# Shaping a nanobody against a cyclase

The target was a cyclase, or possibly one domain of it. The binding site was a largely helical surface with an adjoining loop, offering acidic side chains, hydrophobic patches and exposed backbone.

Target sequence: MQRVLFIDRMDPQNADQVAKIWATHDATGLPQKIGVARRTLYRFHGLYVHMVEAVDDIEGDLVDRIFDARNVPSFIETGDALAGFLEPYSPDFRNLKDTAAEEFYQWHA

Starting nanobody: QLQLVESGGGLVQAGGSMRLSCAASRNLGLMRQGWHRQAPGKQRELVAKIPSGNIDYADSVKGRFTISRDNTKNTVYLQMNSLKVEDTAVYYCAAYNFLTDRIYWGQGTQVTVSS

Co-folded model of the target and the binder:
Amino acid sequence: MQRVLFIDRMDPQNADQVAKIWATHDATGLPQKIGVARRTLYRFHGLYVHMVEAVDDIEGDLVDRIFDARNVPSFIETGDALAGFLEPYSPDFRNLKDTAAEEFYQWHA
Amino acid sequence: QLQLVESGGGLVQAGGSMRLSCAASRNLGLMRQGWHRQAPGKQRELVAKIPSGNIDYADSVKGRFTISRDNTKNTVYLQMNSLKVEDTAVYYCAAYNFLTDRIYWGQGTQVTVSS
């Protein structure tokens, strides 16, 4: 199972508004077309942590599939709505792919 | 759909001042915004940007141009003072959404500085 965490800056007071934007997005058919099985949002001291988990039989890399959807109209609307509330963690970041956290350890029972 | 509309351009004498406005069709919040310009026969160049860490200016306009933003009006401004003939260009407003890797441009506004 593929899993990715996207990390951005967010004023924690905006969490409910950001959740509404994602709820609208998730009511489209786009998550299913990308191969997203689950979305979970966390806030932590001005950080926004967006966890995405792929369906088991996803073809290809989850981050690439998400980014490749960036020209779909519902993706564009979601991104434009979110941009009012999110900022890159670093000014050096160029796009969404740069916000993905690197996994450096995993353990299973 | 996000739209950007520039206004405020025109003809001005060297040494004069002019203020450009860029109105956005929605709240851009923390989106990266800026001004670019393109003089005849030259490549489009960054003039000023906000926010992206510090406010940043092209060396040729530092001390003469000021970028500012009024989020209550969804508007970014470029105050241009001590204008020179070499500032003559079409000025473009831009906004960049890093989430979608999309840049939005206005149609541009002509600034002509006469000697």
């Amino acid at each position: 199972m593929q899993r990715v965490l996207f990390i951005d800056r967010m004023d924690p007071q905006n969490a409910d508004q950001v959740a509404k934007i994602w709820a609208t997005h998730d009511a489209t058919g786009l998550p299913q077309k990308i191969g997203v099985a689950r979305r979970t949002l966390y806030r932590f001291h001005g950080l926004y942590v967006h966890m995405v988990e792929a369906v088991d039989d996803i073809e290809g890399d989850l981050v690439d599939r998400i980014f490749d959807a960036r020209n779909v109209p519902s993706f564009i609307e979601t991104g434009d709505a979110l941009a009012g509330f999110l900022e890159p963690y670093s000014p050096d970041f160029r796009n969404l792919k740069d916000t993905a956290a690197e996994e450096f350890y995993q353990w299973h029972a | 759909q996000l739209q950007l509309v520039e206004s405020g351009g025109g003809l001005v004498q060297a040494g004069g001042s002019m203020r450009l406005s860029c109105a956005a069709s929605r709240n851009l919040g923390l989106m990266r915004q800026g001004w670019h310009r393109q003089a005849p026969g030259k490549q489009r160049e960054l003039v000023a940007k906000i926010p992206s860490g510090n406010i940043d200016y092209a060396d040729s306009v530092k001390g003469r141009f000021t970028i500012s933003r009024d989020n209550t009006k969804n508007t970014v401004y470029l105050q241009m003072n001590s204008l020179k003939v070499e500032d003559t260009a079409v000025y473009y407003c831009a906004a960049y959404n890093f989430l979608t890797d999309r840049i939005y441009w206005g149609q541009g506004t002509q600034v002509t500085v006469s000697s």

Residues are numbered sequentially along each chain, not by an antibody scheme. All structures and outcomes described here were computed, not measured.

At the start, the nanobody's CDR3 loop supplied most of the interface, while CDR1 reached target E77, D80, E87 and the backbone of P91 and F93. Each variant was made from the best design so far and compared with it, and only predicted improvements were carried forward.

## F to L at position 98

Changing F to L at position 98, in CDR3, was computed to be unfavorable. The aromatic ring had rested among target D8, E87, P88, N95 and T99, with a backbone hydrogen bond to target L96. Leucine gave these up for target F93 and R94, and binder R26 lost its salt bridge to target E77. The shorter, branched side chain probably seated the loop less well.

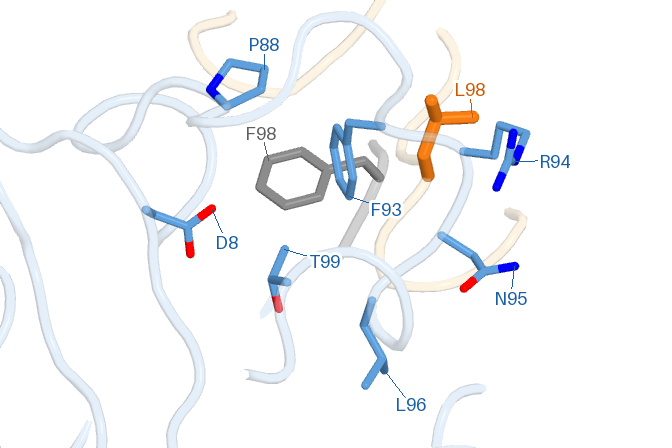
F to L at position 98 near target D8, P88, F93 and L96, with the old side chain gray, the new one orange and target residues blue. In every panel, a dashed line is a polar contact in that particular model; the text follows the consensus of the predictions, so the two can differ.

## S to A at position 52

In CDR2, S to A at position 52 was predicted to be neutral. Serine had no steady partner, whereas alanine touched target E87. A methyl group against a glutamate apparently added little, and serine stayed.

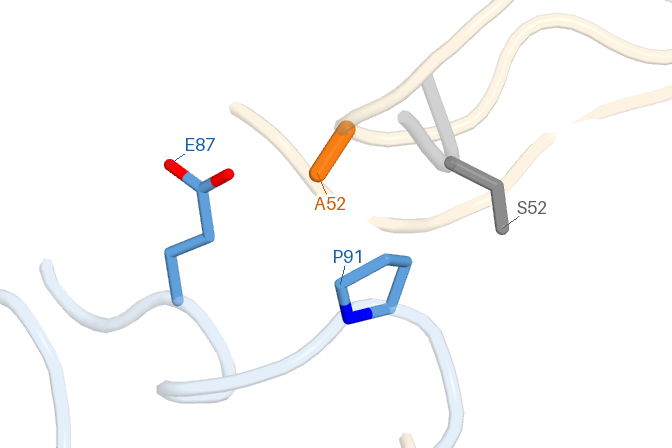
S to A at position 52, with target E87 and P91.

## L to G at position 30

Predicted affinity increased with L to G at position 30, in CDR1. Leucine had leaned against target E87; glycine instead made a backbone-to-backbone hydrogen bond with target A83. Nearby, binder N27 gained a hydrogen bond to the backbone of target G84, and binder M31 met target D80. Removing the side chain may have let the loop settle closer to the helix. This became the best design so far.

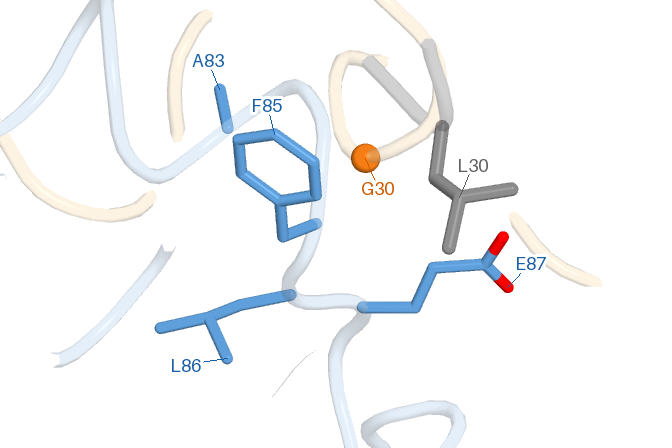
L to G at position 30, with target A83, F85, L86 and E87.

## G to W at position 29

Next door, G to W at position 29 left predicted affinity about the same. Glycine had only grazed target A83, G84 and E87, while tryptophan lay along the target from G84 to E87. The contacts do not explain why that extra coverage brought no gain, and the substitution was not kept.

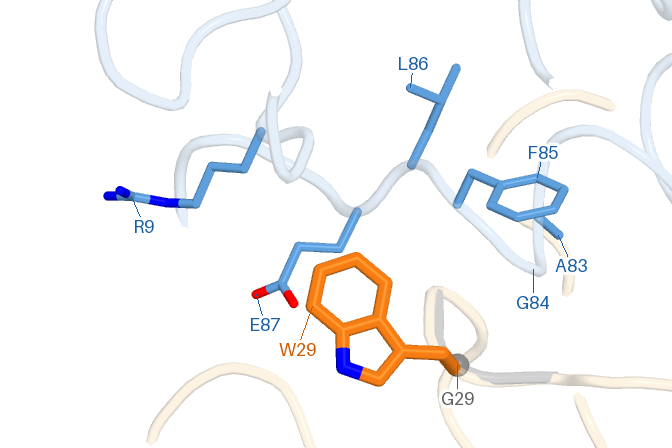
G to W at position 29, with target R9 and A83 through E87.

## N to Y at position 97

The substitution of N to Y at position 97 was predicted to be strongly deleterious. This CDR3 asparagine had hydrogen-bonded to target D80 and the backbone of G79. Tyrosine lay against target G79, L82 and A83 and bonded to the backbone of L86 instead. Binder R26 also lost its salt bridge, and binder N27 its hydrogen bond, suggesting that the large ring disturbed CDR1 as well as replacing a well-matched amide.

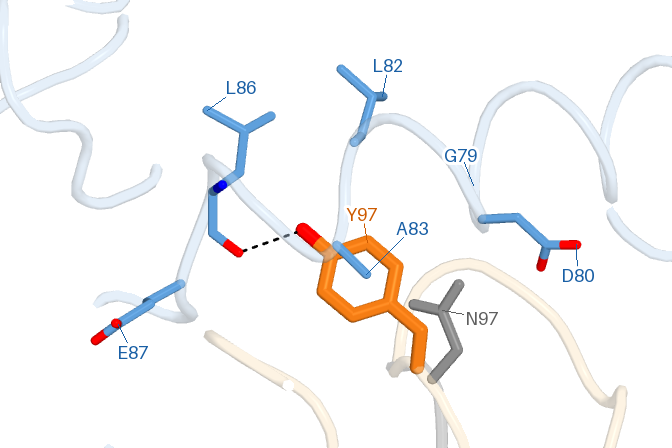
N to Y at position 97, with target G79, D80, L82, A83 and L86.

## Y to F at position 96

Removing a CDR3 hydroxyl, Y to F at position 96, was computed to be neutral. Tyrosine had rested on target R94 and hydrogen-bonded to its backbone. Phenylalanine only brushed it, and binder F98 lost touch with target D8. These interactions seemed to contribute little, though tyrosine remained.

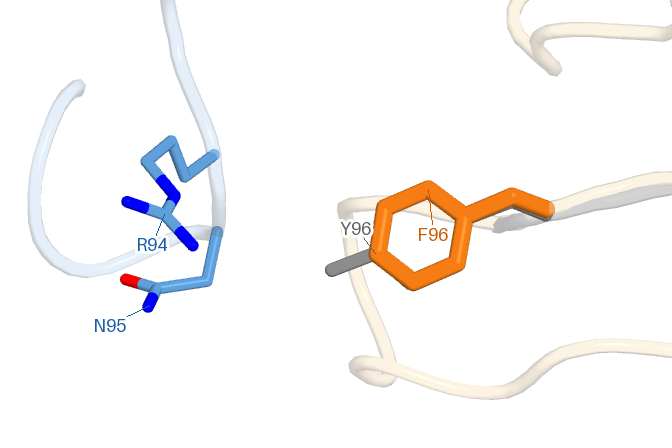
Y to F at position 96, with target R94 and N95.

## R to Q at position 32 and F to N at position 98

Predicted affinity decreased sharply when R to Q at position 32 came with F to N at position 98. In CDR1, glutamine lost arginine's hydrogen bonds to the backbone of target P91 and F93. Asparagine preserved the backbone bond to target L96 but none of the ring's packing. Binder R26 lost its salt bridge too, and binder N27 left target G84. Either substitution, or both, could account for the drop.

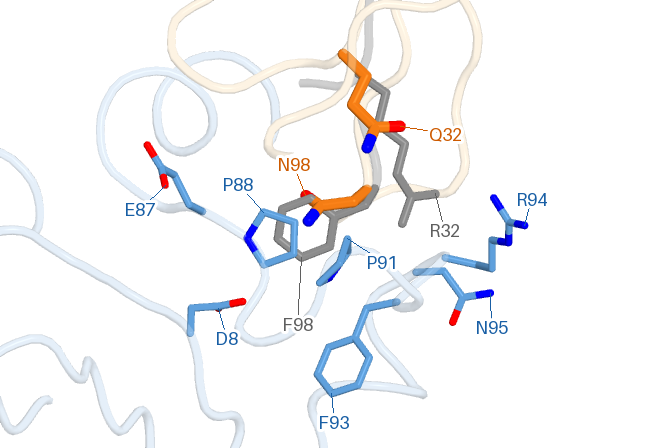
R to Q at position 32 and F to N at position 98, with target D8, P88, P91 and F93.

## G to M at position 30 and S to I at position 52

Together, G to M at position 30 and S to I at position 52 were computed to be unfavorable. Methionine kept the backbone bond to target A83 and reached E87, while isoleucine covered target E87, P88 and P91, where serine had merely skimmed P91. However, binder N27 lost target G84, and binder F98 lost target D8. The added bulk may have displaced neighbors, though neither substitution's share was isolated.

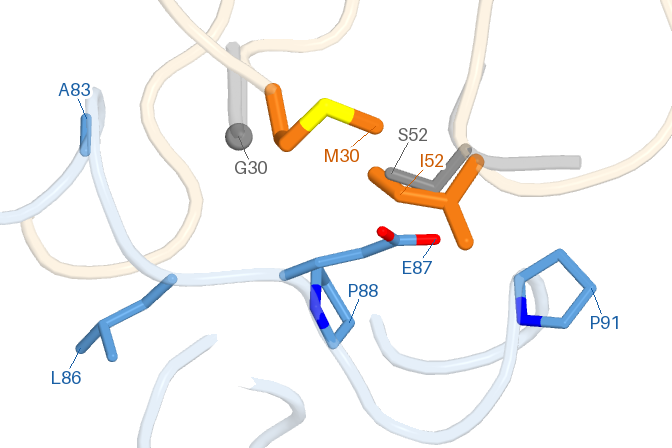
G to M at position 30 and S to I at position 52, with target A83, E87, P88 and P91.

## G to R at position 29 and P to L at position 51

The pairing of G to R at position 29 with P to L at position 51 was predicted to be beneficial. Where glycine had hardly made contact, arginine lay against target G84 and formed a salt bridge with E87. In CDR2, leucine replaced a proline with no steady contact and met target P88 and P91, whose rings offer a nonpolar surface. Binder S52 also gained a hydrogen bond to target E87. Charge pairing and hydrophobic packing could both have helped, and both substitutions entered the best design so far.

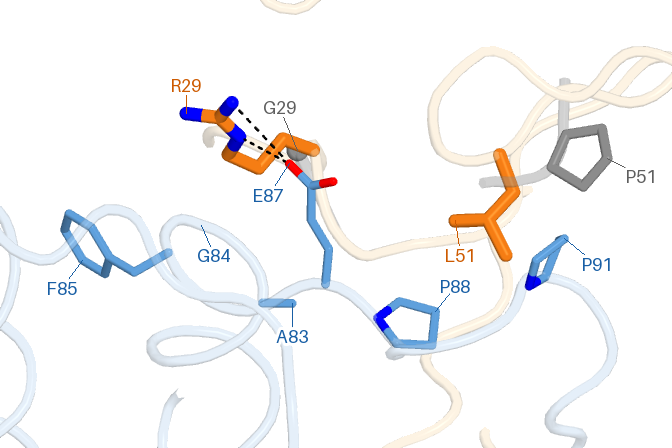
G to R at position 29 and P to L at position 51, with target G84, E87, P88 and P91.

## N to S at position 54

Predicted affinity held steady with N to S at position 54, in CDR2. Both side chains touched target P91, so that contact apparently did not need the amide. Asparagine stayed.

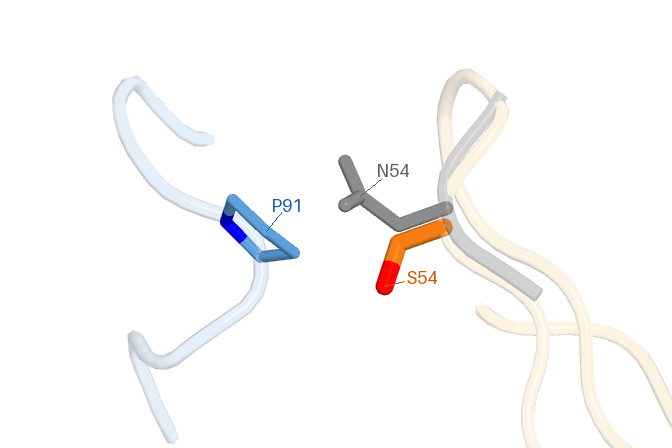
N to S at position 54, with target P91.

## N to Y at position 97 and T to H at position 100

Combining N to Y at position 97 with T to H at position 100 was predicted to be deleterious. Tyrosine again traded the hydrogen bonds to target G79 and D80 for helix packing and a bond to the L86 backbone. Histidine exchanged threonine's contacts with target F75 and G79 for R70, I76 and a hydrogen bond to D80. Binder L99 shifted from target G79 and L82 to L96. Reaching target D80 from another position seemed insufficient to offset this rearrangement.

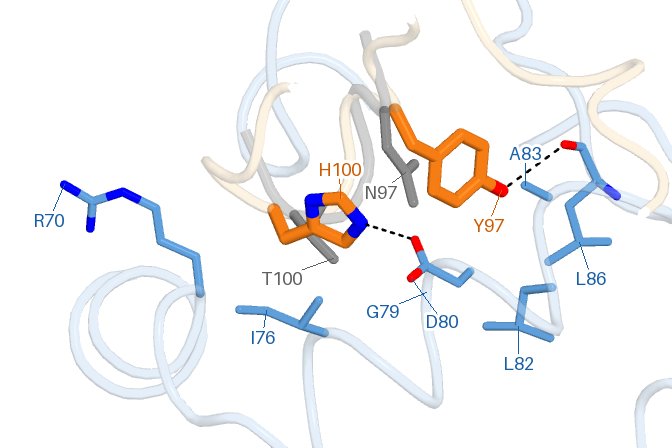
N to Y at position 97 and T to H at position 100, with target R70, I76, G79, D80 and L86.

## L to W at position 99

A larger CDR3 side chain, L to W at position 99, was computed to be neutral. Leucine had sat against target G79 and L82. Tryptophan hydrogen-bonded to target D8 and spread across A83, L86, E87, P88 and L96, while binder F98 and T100 shifted their contacts. Gains and losses may have canceled, and leucine was retained.

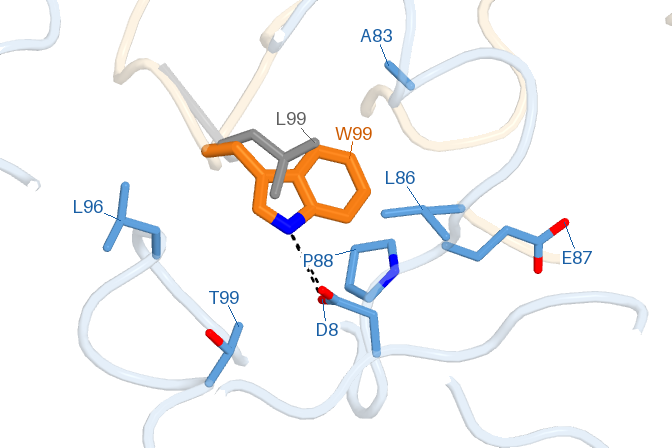
L to W at position 99, with target D8, A83, L86, P88 and L96.

## Y to R at position 104

With Y to R at position 104, at the end of CDR3, predicted affinity decreased. Tyrosine had both pressed against target D80 and hydrogen-bonded to it; arginine offered a salt bridge alone. Charged groups are costly to pull out of water, which may be why the bridge did not make up for the ring.

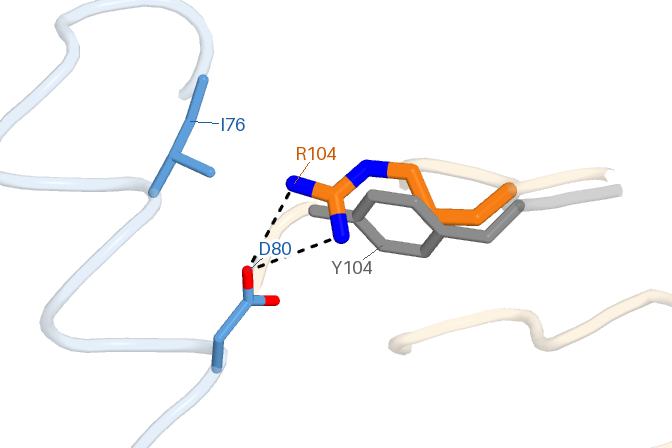
Y to R at position 104, with target I76 and D80.

## R to G at position 29 and S to R at position 52

The variant carrying R to G at position 29 and S to R at position 52 was computed to be unfavorable. Glycine surrendered the salt bridge to target E87 and most of the contact with G84. The new arginine bridged to target E87 in place of serine's hydrogen bond, but came close to target R9. Repulsion there, the loss in CDR1, or both could explain the result.

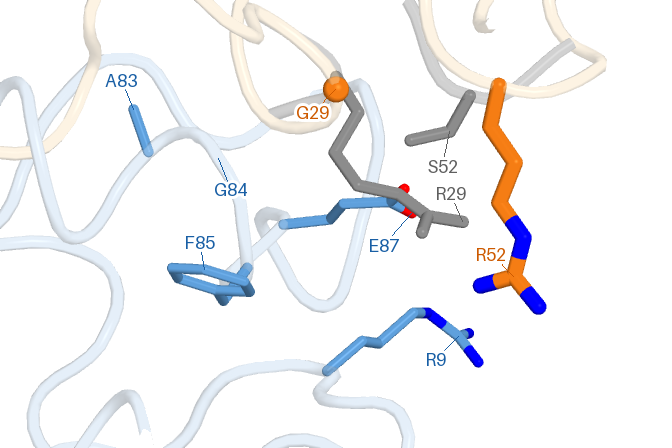
R to G at position 29 and S to R at position 52, with target R9, G84 and E87.

## Y to F at position 96

Tried with binder R29 and L51 now present, Y to F at position 96 was again predicted to be neutral. Phenylalanine stayed against target R94 without the hydrogen bond to its backbone. The hydroxyl once more looked dispensable, but the substitution was not adopted.

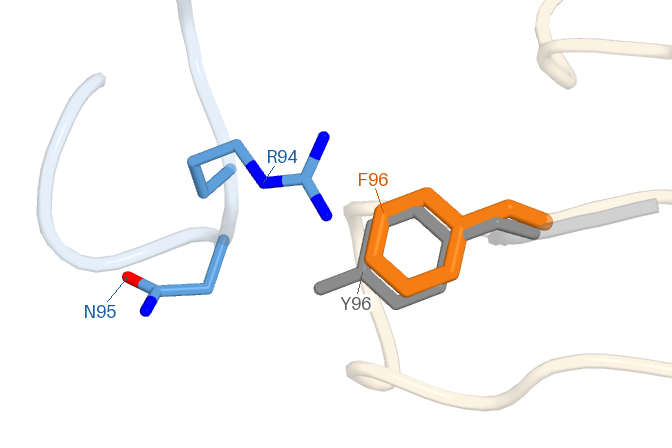
Y to F at position 96, beside target R94 and N95.

## G to A at position 30

Adding just a methyl group, G to A at position 30, decreased predicted affinity. Alanine retained the backbone bond to target A83 and added packing with A83, L86 and E87, so the contacts alone do not explain the loss. Since designs with leucine or methionine here also trailed those with glycine, the position may be cramped or need glycine's backbone freedom.

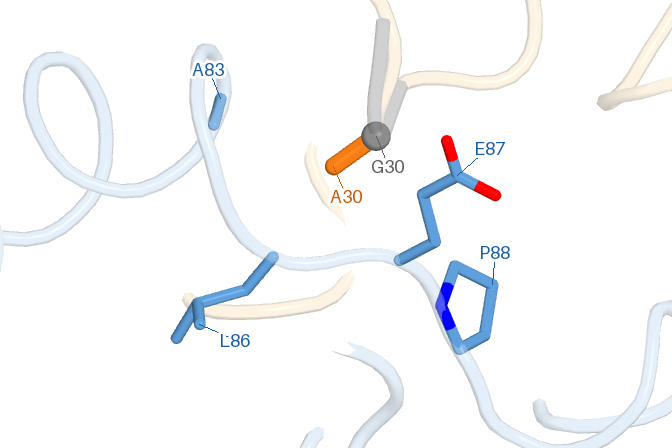
G to A at position 30, with target A83, L86, E87 and P88.

## N to E at position 54 and T to M at position 100

Introducing N to E at position 54 alongside T to M at position 100 was predicted to be deleterious. Glutamate still touched target P91, and methionine added target R70 to threonine's contacts with F75 and G79. Meanwhile, binder L99 lost target G79 and L82, and binder F98 swapped target E87 for F93 and R94. The cause could have been a shifted CDR3 or the new negative charge.

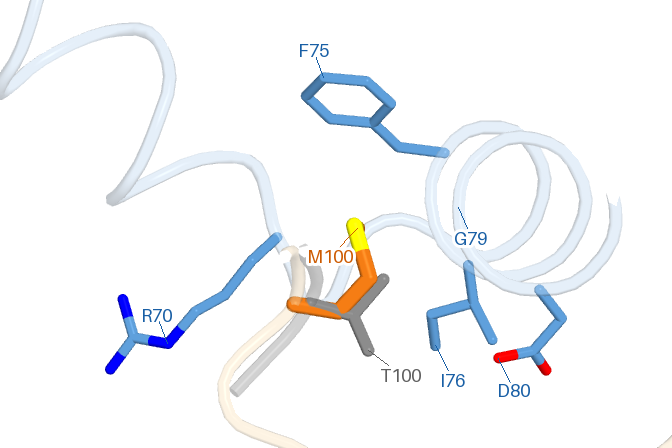
T to M at position 100, with target R70, F75, I76, G79 and D80.

## N to V at position 54

The change of N to V at position 54 was computed to be neutral and was not kept. Valine met target P91 as asparagine and serine had, suggesting that this position accepts small polar and nonpolar side chains alike.

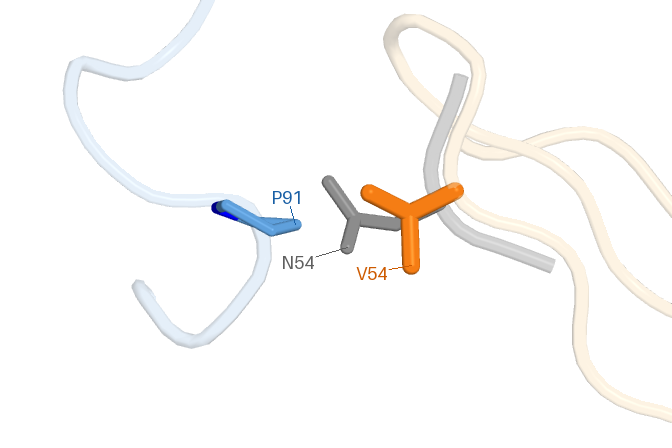
N to V at position 54, with target P91.

## F to M at position 98

Predicted affinity was essentially unchanged by F to M at position 98. Methionine kept target P88, N95 and the backbone bond to L96, gaining F93 while losing D8, E87 and T99. Binder L99 also left target G79 and L82. Flexible methionine perhaps filled the space while preserving the backbone bond, something leucine had not done. Phenylalanine remained.

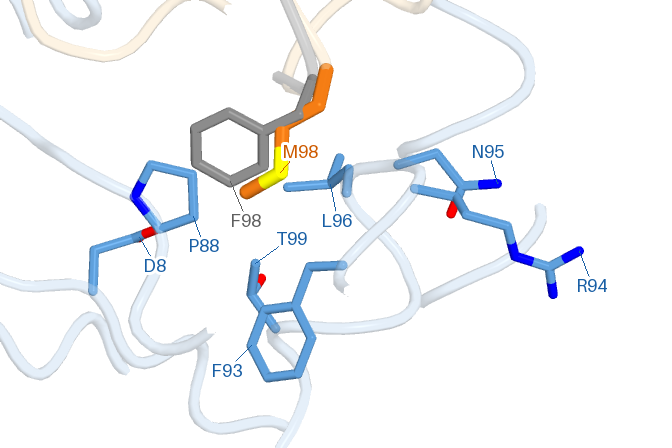
F to M at position 98, with target P88, F93, N95 and L96.

## G to R at position 29, L to G at position 30 and P to L at position 51

The best design overall carried these three substitutions. Its predicted affinity was far higher than that of the starting nanobody, and its interface was modeled with confidence.

Final sequence: QLQLVESGGGLVQAGGSMRLSCAASRNLRGMRQGWHRQAPGKQRELVAKILSGNIDYADSVKGRFTISRDNTKNTVYLQMNSLKVEDTAVYYCAAYNFLTDRIYWGQGTQVTVSS

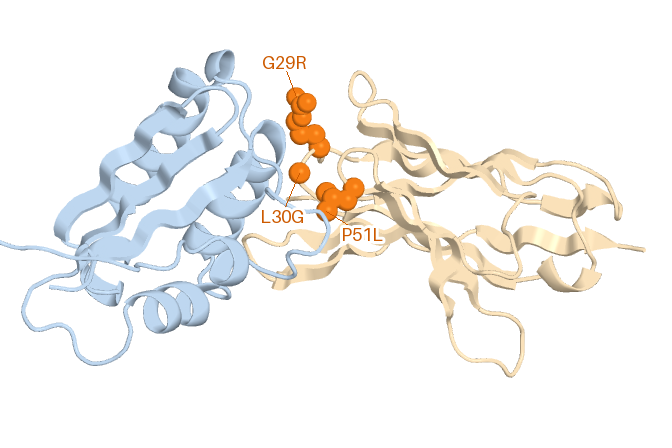
The whole final complex, with the target pale blue, the binder pale orange and side chains that differ from the start as orange spheres.

What did this target want from a binder? In CDR3, the predictions favored phenylalanine or methionine at position 98, with its backbone bonded to target L96. They also favored asparagine at 97 and tyrosine at 104, both hydrogen-bonded to target D80.

In CDR1 they favored glycine at 30, against the backbone of target A83. Arginine at 29, facing target E87, and leucine at 51 in CDR2, over target P88 and P91, were favored as a pair. Binder R26 and R32 supplied further polar contacts, though neither was tested alone. Binder positions 54, 96 and 99 tolerated the single substitutions tried.

The predictions argued against any of the tested side chains in place of glycine at 30, tyrosine at 97, leucine at 98 and arginine at 104. Larger residues at 52 and 100, glutamine at 32 and asparagine at 98 were suspect, but appeared only in paired substitutions. Overall, the predictions favored new contacts that left the existing hydrogen bonds and packing largely in place, while extra bulk alone was no guarantee of a gain.